The target is a type II toxin-antitoxin system death-on-curing family toxin from Atopobiaceae, or possibly one domain of it.

Target sequence: MTFEIKYINIDTALAIHEAMIQRFGGSMGLRDIRLLESALAQPAQPFLGKDFYPTISEKAARLAFEIARNHPFIDGNKRTAAACMAAFLSINSVGFSPRKGEVADKIIALAAGEIDYWRWPARNPCGGLQAI

Starting minibinder sequence: MARGRYRGMTPEEAKELLRRMMEEAIRRVRRLRGRLSPEELEELKQELFEEILEVYEEIADDVFDDDDFAEMAEAFARFVEALQ

Here is the predicted structure of the unmutated complex.
């Protein structure tokens, strides 16, 4: 098994979007899952047999750009893009740790492949986000 | 109905705010490197990362169009790299 760059998958992006809507408001809803899938795939895009975006920073910026531009959600596309970028940086950066808040911890764990499933706490979602 | 703290800002003002926050964070980490324990330094980096991300997330949909957002995404990613 070779250690590879960890990318944000569909389930992680959807969890992040739900968190952003709960924190900032707006309508839940995915406009087109294929627009999201396309955006999430771009950071790993090869070119001439090599990584088109070779650094973690370039991949992170491209991820954010593609989510915001593809506009896959009803609301909160840019916020979700920023949060997905931050999660990507966190799971691929030695210098950062997901130690703040239950929501952030769960999102990072999903992104890192440490858990397969997480359900947003229904009763006090804003309280958890406030702690982060 | 929530009111964005940055709602009255122009995109240019918001970009300058974020750049200034990122630049000051980098200067602070560089100044304190070697004066803080490794654990204390990592805690500082984490706090600065989270603080600036929160501002960026709050501004993102309220102030920026797609081009301004993308510009700041690149700046944020470079900022995180510079904190290493």

Every structure and binding effect described here is computed, and none has been measured.

What happens with methionine in place of Phe69, in the binder's third helix?

Result: Predicted binding is greatly reduced. In the template, the best design so far, the ring packs against target Ala64, Ala68, Lys78, Ala81 and Ala82. The candidate has no reliable pose, suggesting that a flexible chain cannot replace the ring among these mostly small residues.

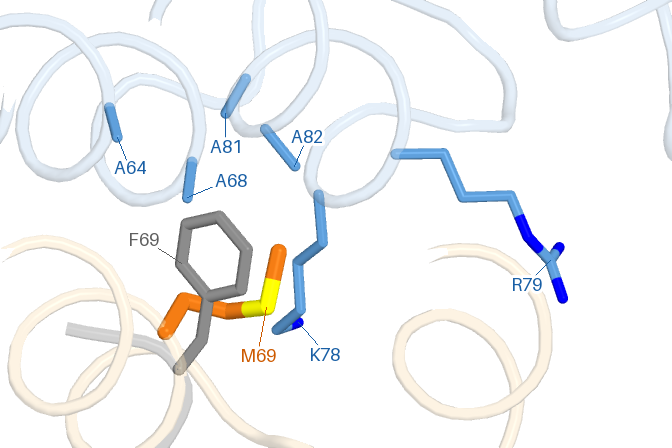
Methionine (orange) in place of Phe69 (gray), overlaid on the template's pose, with target residues including Ala64, Lys78 and Ala82 in blue. Throughout, dashed lines are the polar contacts of just the one model drawn; the text counts only contacts that most of the models share.

How does tryptophan fare in place of Phe49, in the second helix?

Result: It comes out far behind in the prediction. The larger ring keeps target Ala86 and Phe96 and adds Leu89 and Pro98, but binder Phe76 loses target Leu89. The extra bulk may disturb neighbouring packing.

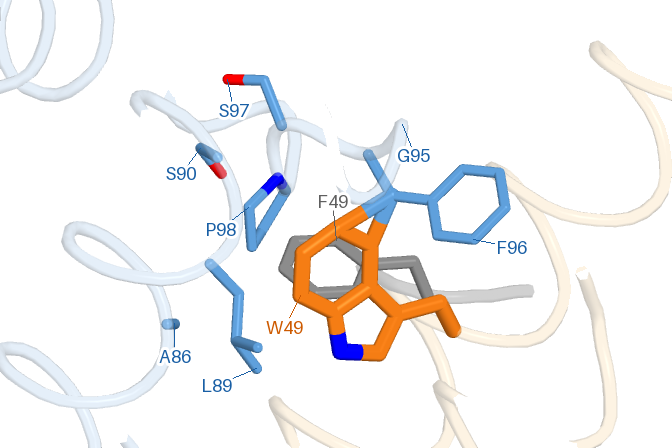
Tryptophan in place of Phe49, near target Ala86, Leu89, Phe96 and Pro98.

What about methionine in place of Gln46 and valine in place of Ala73, one in each of those helices?

Result: The candidate ranks worse. Met46 turns a glancing contact with target Phe96 into packing that extends to Pro98 and Trp120. Val73 trades target Met85 for Ala61, Ala64 and Phe65. Binder Tyr56 also loses target Met85, and binder Glu57 its salt bridge to target Arg23. Either mutation could be responsible.

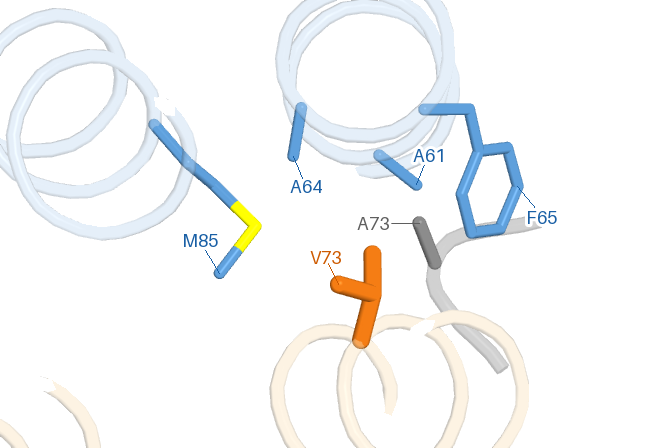
Valine in place of Ala73, with target Ala61, Ala64, Phe65 and Met85.

What follows from asparagine in place of loop residue Phe64, with leucine in place of Ala77 in the third helix?

Result: This is a predicted loss. Binder position 64 only grazes target Lys78 either way. Ala77 packs and hydrogen-bonds with target Ser57, whereas leucine reaches target Ala61, Met85 and Leu89. The binder shifts and loses backbone hydrogen bonds to target Arg79, perhaps because leucine needs more room.

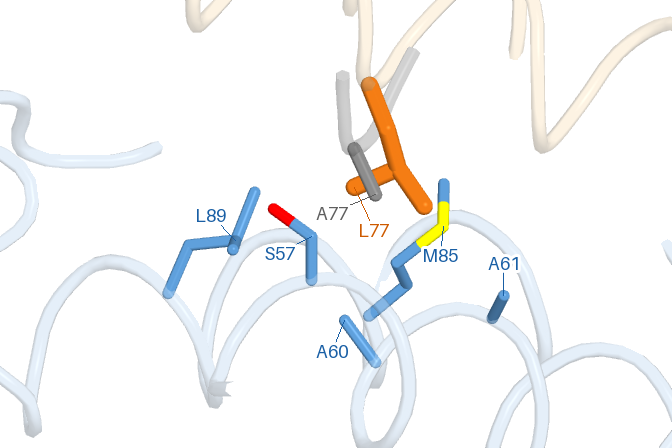
Leucine in place of Ala77, with target Ser57, Ala61, Met85 and Leu89.

What does arginine do in place of Lys45, in the second helix?

Result: Predicted binding is improved, making this the template. Lysine only brushes target Phe96, while arginine packs against it and hydrogen-bonds to the backbone of target Gly95. Its broad, flat tip probably suits both jobs, outweighing a lost hydrogen bond between binder Glu81 and target Ser57.

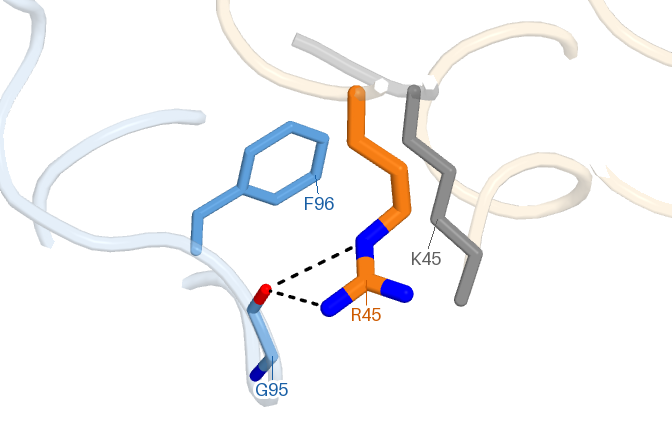
Arginine in place of Lys45, beside target Gly95 and Phe96.

How do tyrosine in place of Arg3 and tryptophan in place of Glu50 fare together?

Result: The candidate ranks far worse. Binder position 3, in a loop, has no lasting target contact in either form. In the second helix, Glu50 rests against target Arg99, whereas tryptophan meets target Ile108. The pose moves, and binder Arg45 and Phe49 both lose target Phe96, possibly to accommodate the large ring.

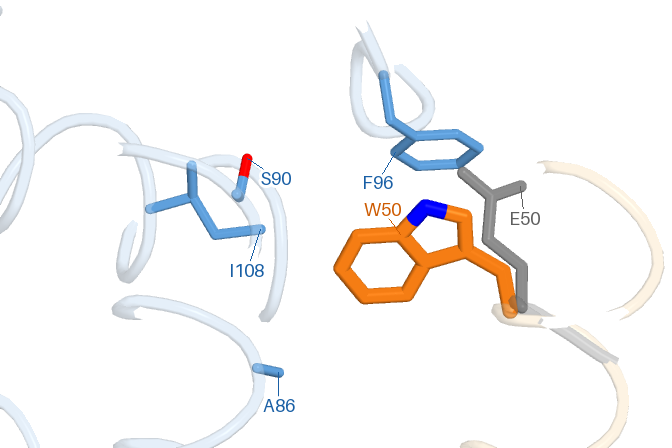
Tryptophan in place of Glu50, with the template overlaid on the new pose, near target Phe96 and Ile108.

What is the effect of proline in place of Met1, at the start of the chain?

Result: It is predicted to bind worse. Neither residue makes steady contact with the target. Binder Arg45 loses its packing against target Phe96, but the contacts do not explain how the mutation would cause that.

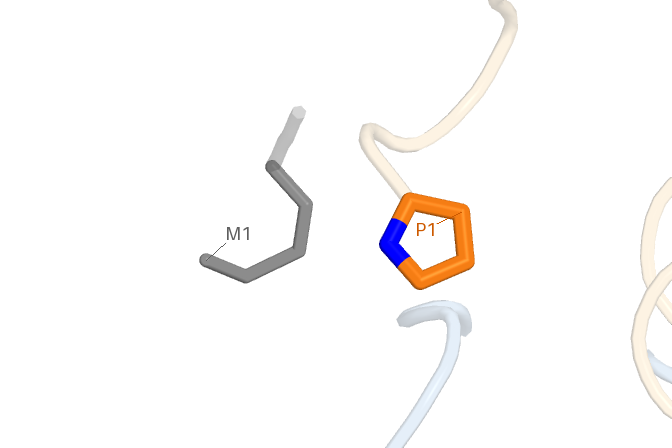
Proline in place of Met1, with the template overlaid on the new pose and no target residue close enough to draw.

What about leucine in place of Phe49, with glutamate in place of Gln84 at the chain's end?

Result: The pair comes out behind in the prediction. Leucine keeps target Phe96 but loses Ala86, perhaps lacking the ring's reach. Gln84 hydrogen-bonds to target Ser93 and touches Phe96, while glutamate engages target Gly95 instead. The pose shifts, and the two effects cannot be separated.

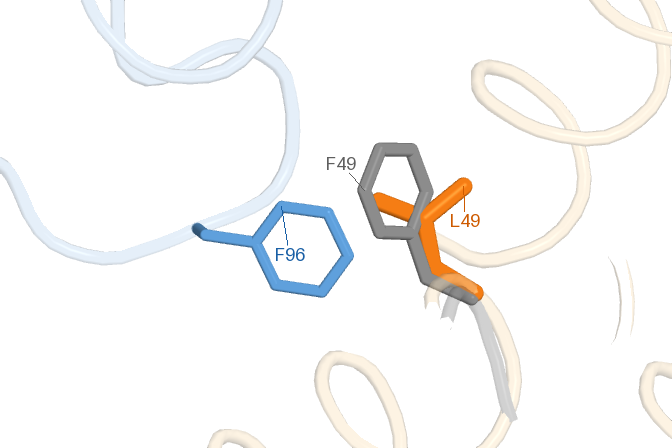
Leucine in place of Phe49 beside target Phe96, with the template overlaid on the new pose.

How does the second helix respond to phenylalanine in place of Glu50 and isoleucine in place of Glu57?

Result: The candidate ranks better, and both mutations enter the template. Phe50 leaves target Arg99 for Lys106 and Ile107. Ile57 gives up the salt bridge to target Arg23, but keeps target Met20, Phe24 and a backbone hydrogen bond to Arg79, against which it now packs too. Both sites offer greasy surfaces that plausibly prefer hydrocarbon to charge, though neither mutation is tested alone.

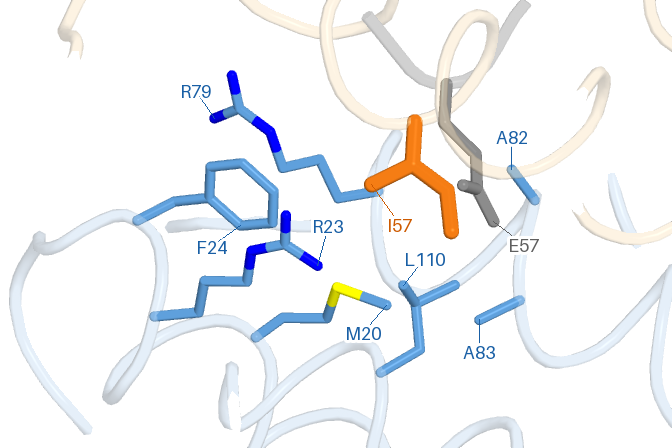
Isoleucine in place of Glu57, among target Met20, Arg23, Phe24 and Arg79.

What happens with aspartate in place of Glu47 and valine in place of Phe49, in the same helix?

Result: Predicted binding is reduced. Asp47 forms a salt bridge with target Arg119, where glutamate has no steady partner. Valine, however, loses the ring's contacts with target Ala86, Ser90 and Phe96, and binder Asp62 loses its salt bridge to target Arg79. The vacated hydrophobic space probably costs more than the new charge pair returns.

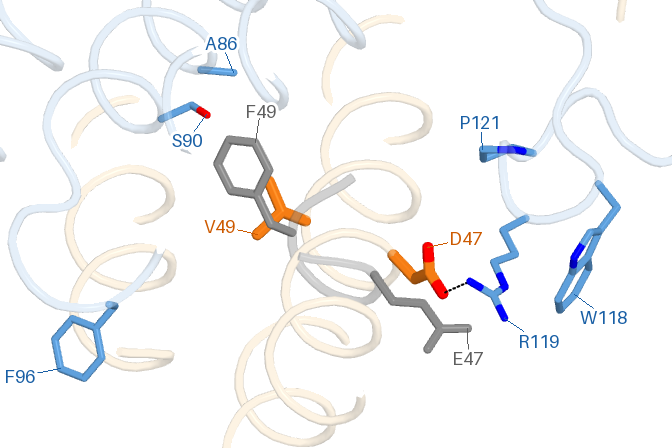
Valine in place of Phe49 and aspartate in place of Glu47, with target Ala86, Phe96 and Arg119.

What comes of glutamate in place of Ala2 and alanine in place of Val80?

Result: This is a predicted gain, and both mutations are carried forward. Binder position 2 remains without steady target contact. In the third helix, valine touches only target Leu89, while alanine adds target Val94 and a backbone-to-backbone hydrogen bond with Gly95. The pose shifts, bringing binder Phe49 onto target Leu89 and binder Phe50 onto target Phe96. The smaller side chain may permit a closer approach, though its effect is not isolated.

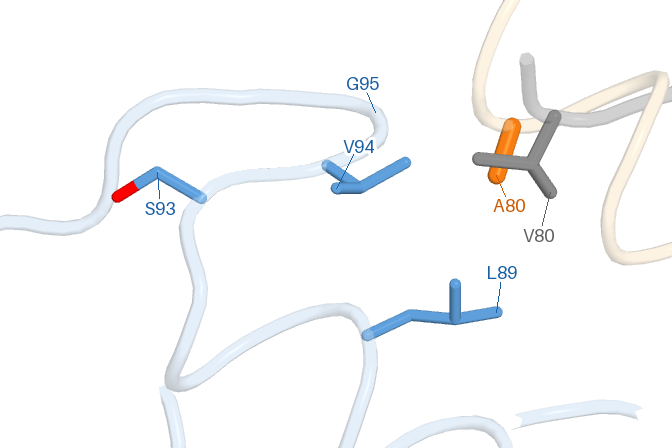
Alanine in place of Val80, with target Leu89, Val94 and Gly95.

What about aspartate in place of Glu58 in the second helix, with leucine in place of Phe69?

Result: The prediction puts this candidate far behind. The shorter aspartate loses the salt bridge to target Arg23 and hardly reaches target Phe24. Leucine keeps target Ala64 and Lys78 but loses Ala68, Ala81 and Ala82, and the binder moves. Both losses may matter, and the second echoes the methionine result.

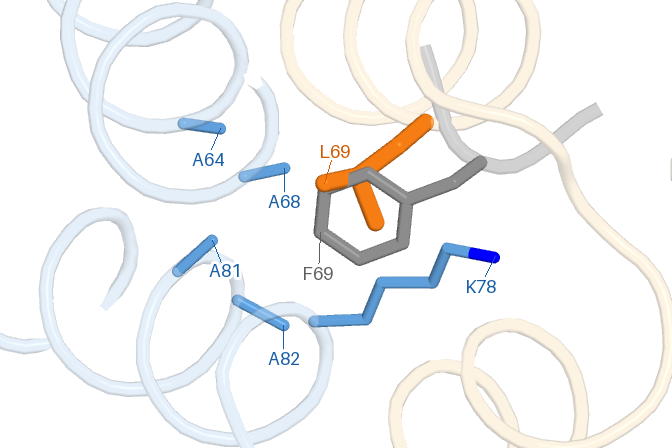
Leucine in place of Phe69, with target Ala64, Ala68, Lys78, Ala81 and Ala82.

How do histidine in place of Arg45 and glutamate in place of Gln84 fare?

Result: They bring a large predicted loss. Histidine keeps target Phe96 but loses Gly95. Glutamate only skims target Val94, giving up glutamine's packing there and on Gly95, along with its hydrogen bond to the target Ser93 backbone. Glutamate lacks the amide donor, but since the pose shifts and both mutations weaken contact with this loop, the cause is uncertain.

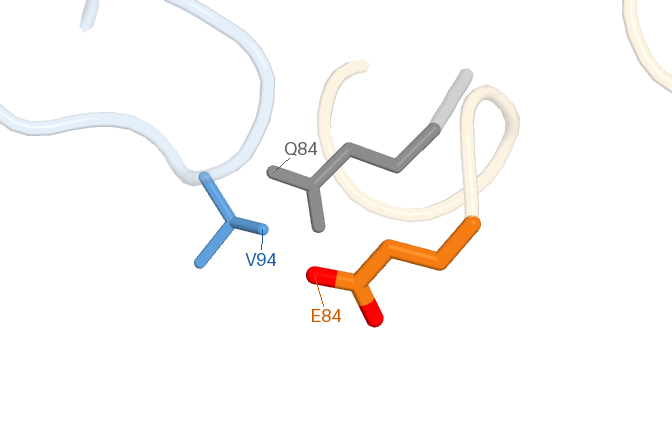
Glutamate in place of Gln84 near target Val94, with the template overlaid on the new pose.

What happens with tyrosine in place of Phe69 and isoleucine in place of Leu83, both in the third helix?

Result: The candidate is predicted to bind much worse. Ile83 touches target Gly95 just as leucine does. Tyrosine keeps most of the ring's packing and adds hydrogen bonds to the backbone of target Lys78 and Ala82. Burying a hydroxyl there may be costly, but the contacts do not clearly explain the drop, and isoleucine may contribute.

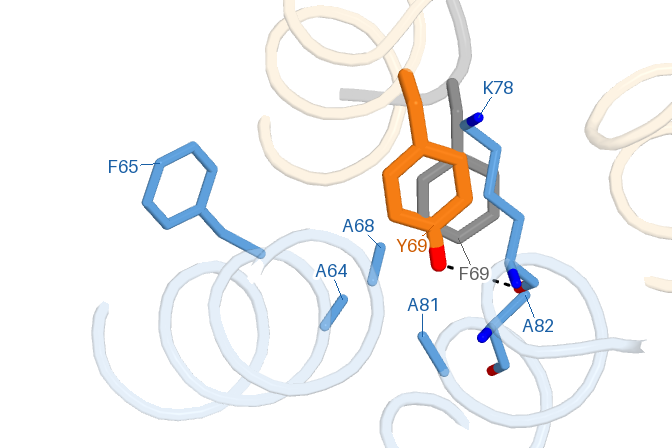
Tyrosine in place of Phe69, with target Ala64, Ala68, Lys78 and Ala82.

What does lysine do in place of Glu51, in the second helix?

Result: Predicted binding is essentially unchanged, and the template stays. Lysine keeps target Tyr117 and adds Trp118, while binder Glu54 loses target Ile115. This position seems to tolerate either charge.

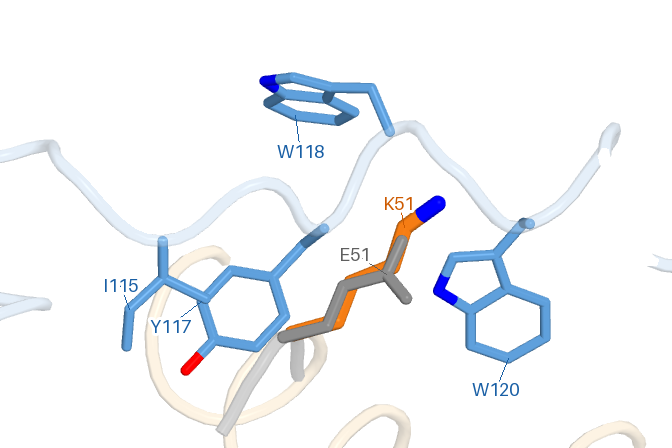
Lysine in place of Glu51, near target Tyr117 and Trp118.

And what if lysine in place of Glu51 comes with leucine in place of Ala80?

Result: The candidate ranks far worse. Leucine still touches target Leu89 and Val94, but the backbone hydrogen bond to target Gly95 disappears. The pose shifts, and Lys51 leaves target Tyr117, only grazing Trp120. Because lysine alone is neutral, leucine is the likely cause, probably by holding the helix away from the target loop.

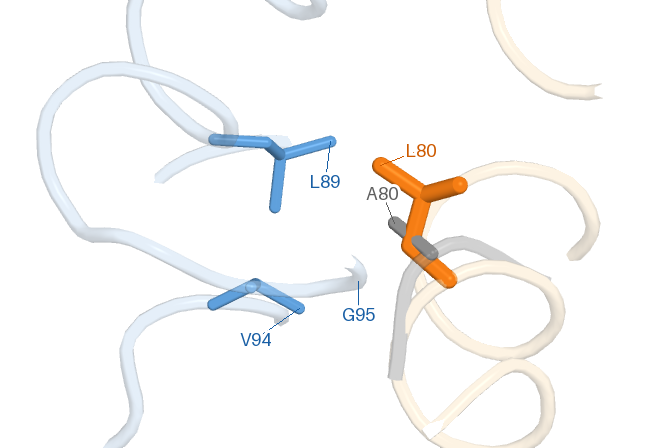
Leucine in place of Ala80, with target Leu89, Val94 and Gly95.

The best design overall carries Glu2, Arg45, Phe50, Ile57 and Ala80. It ranks far better than the starting binder and has a confidently predicted interface.

Final sequence: MERGRYRGMTPEEAKELLRRMMEEAIRRVRRLRGRLSPEELEELRQELFFEILEVYIEIADDVFDDDDFAEMAEAFARFAEALQ

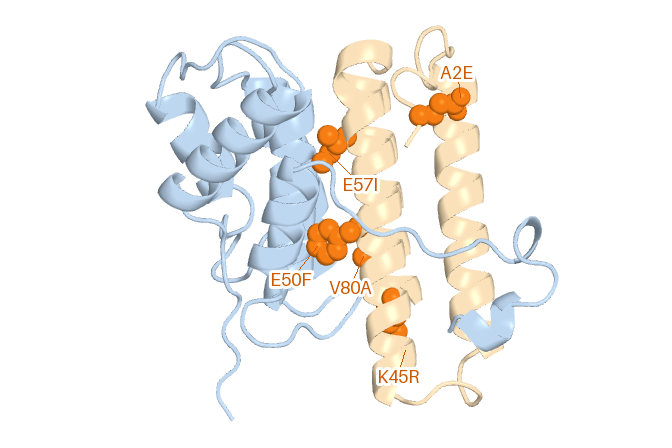
The final complex, with the target pale blue, the binder pale orange and side chains that differ from the start as orange spheres.

The predictions favor two binder helices presenting closely fitted hydrophobic side chains. They prefer phenylalanine at binder position 69, among target Ala64, Ala68, Ala81 and Ala82, and at position 49, against target Ala86, Leu89 and Phe96. Every candidate replacing either ring falls behind, whether the substitute is larger or smaller. Binder Phe50 and Ile57 are favored as a pair, the first by target Phe96 and Lys106, the second by target Met20 and Phe24.

Along the target loop from Ser93 to Phe96, the predictions favor binder Arg45, a small residue at 80 and probably glutamine at 84. The modelled interface also keeps salt bridges from binder Glu54 and Glu58 to target Arg23, binder Asp61 to target Arg79, and binder Asp66 to target Lys78. The predictions argue against bulk at binder position 80 and, more tentatively, against enlarging Ala73 or Ala77, shortening Glu58 or placing tryptophan at 50.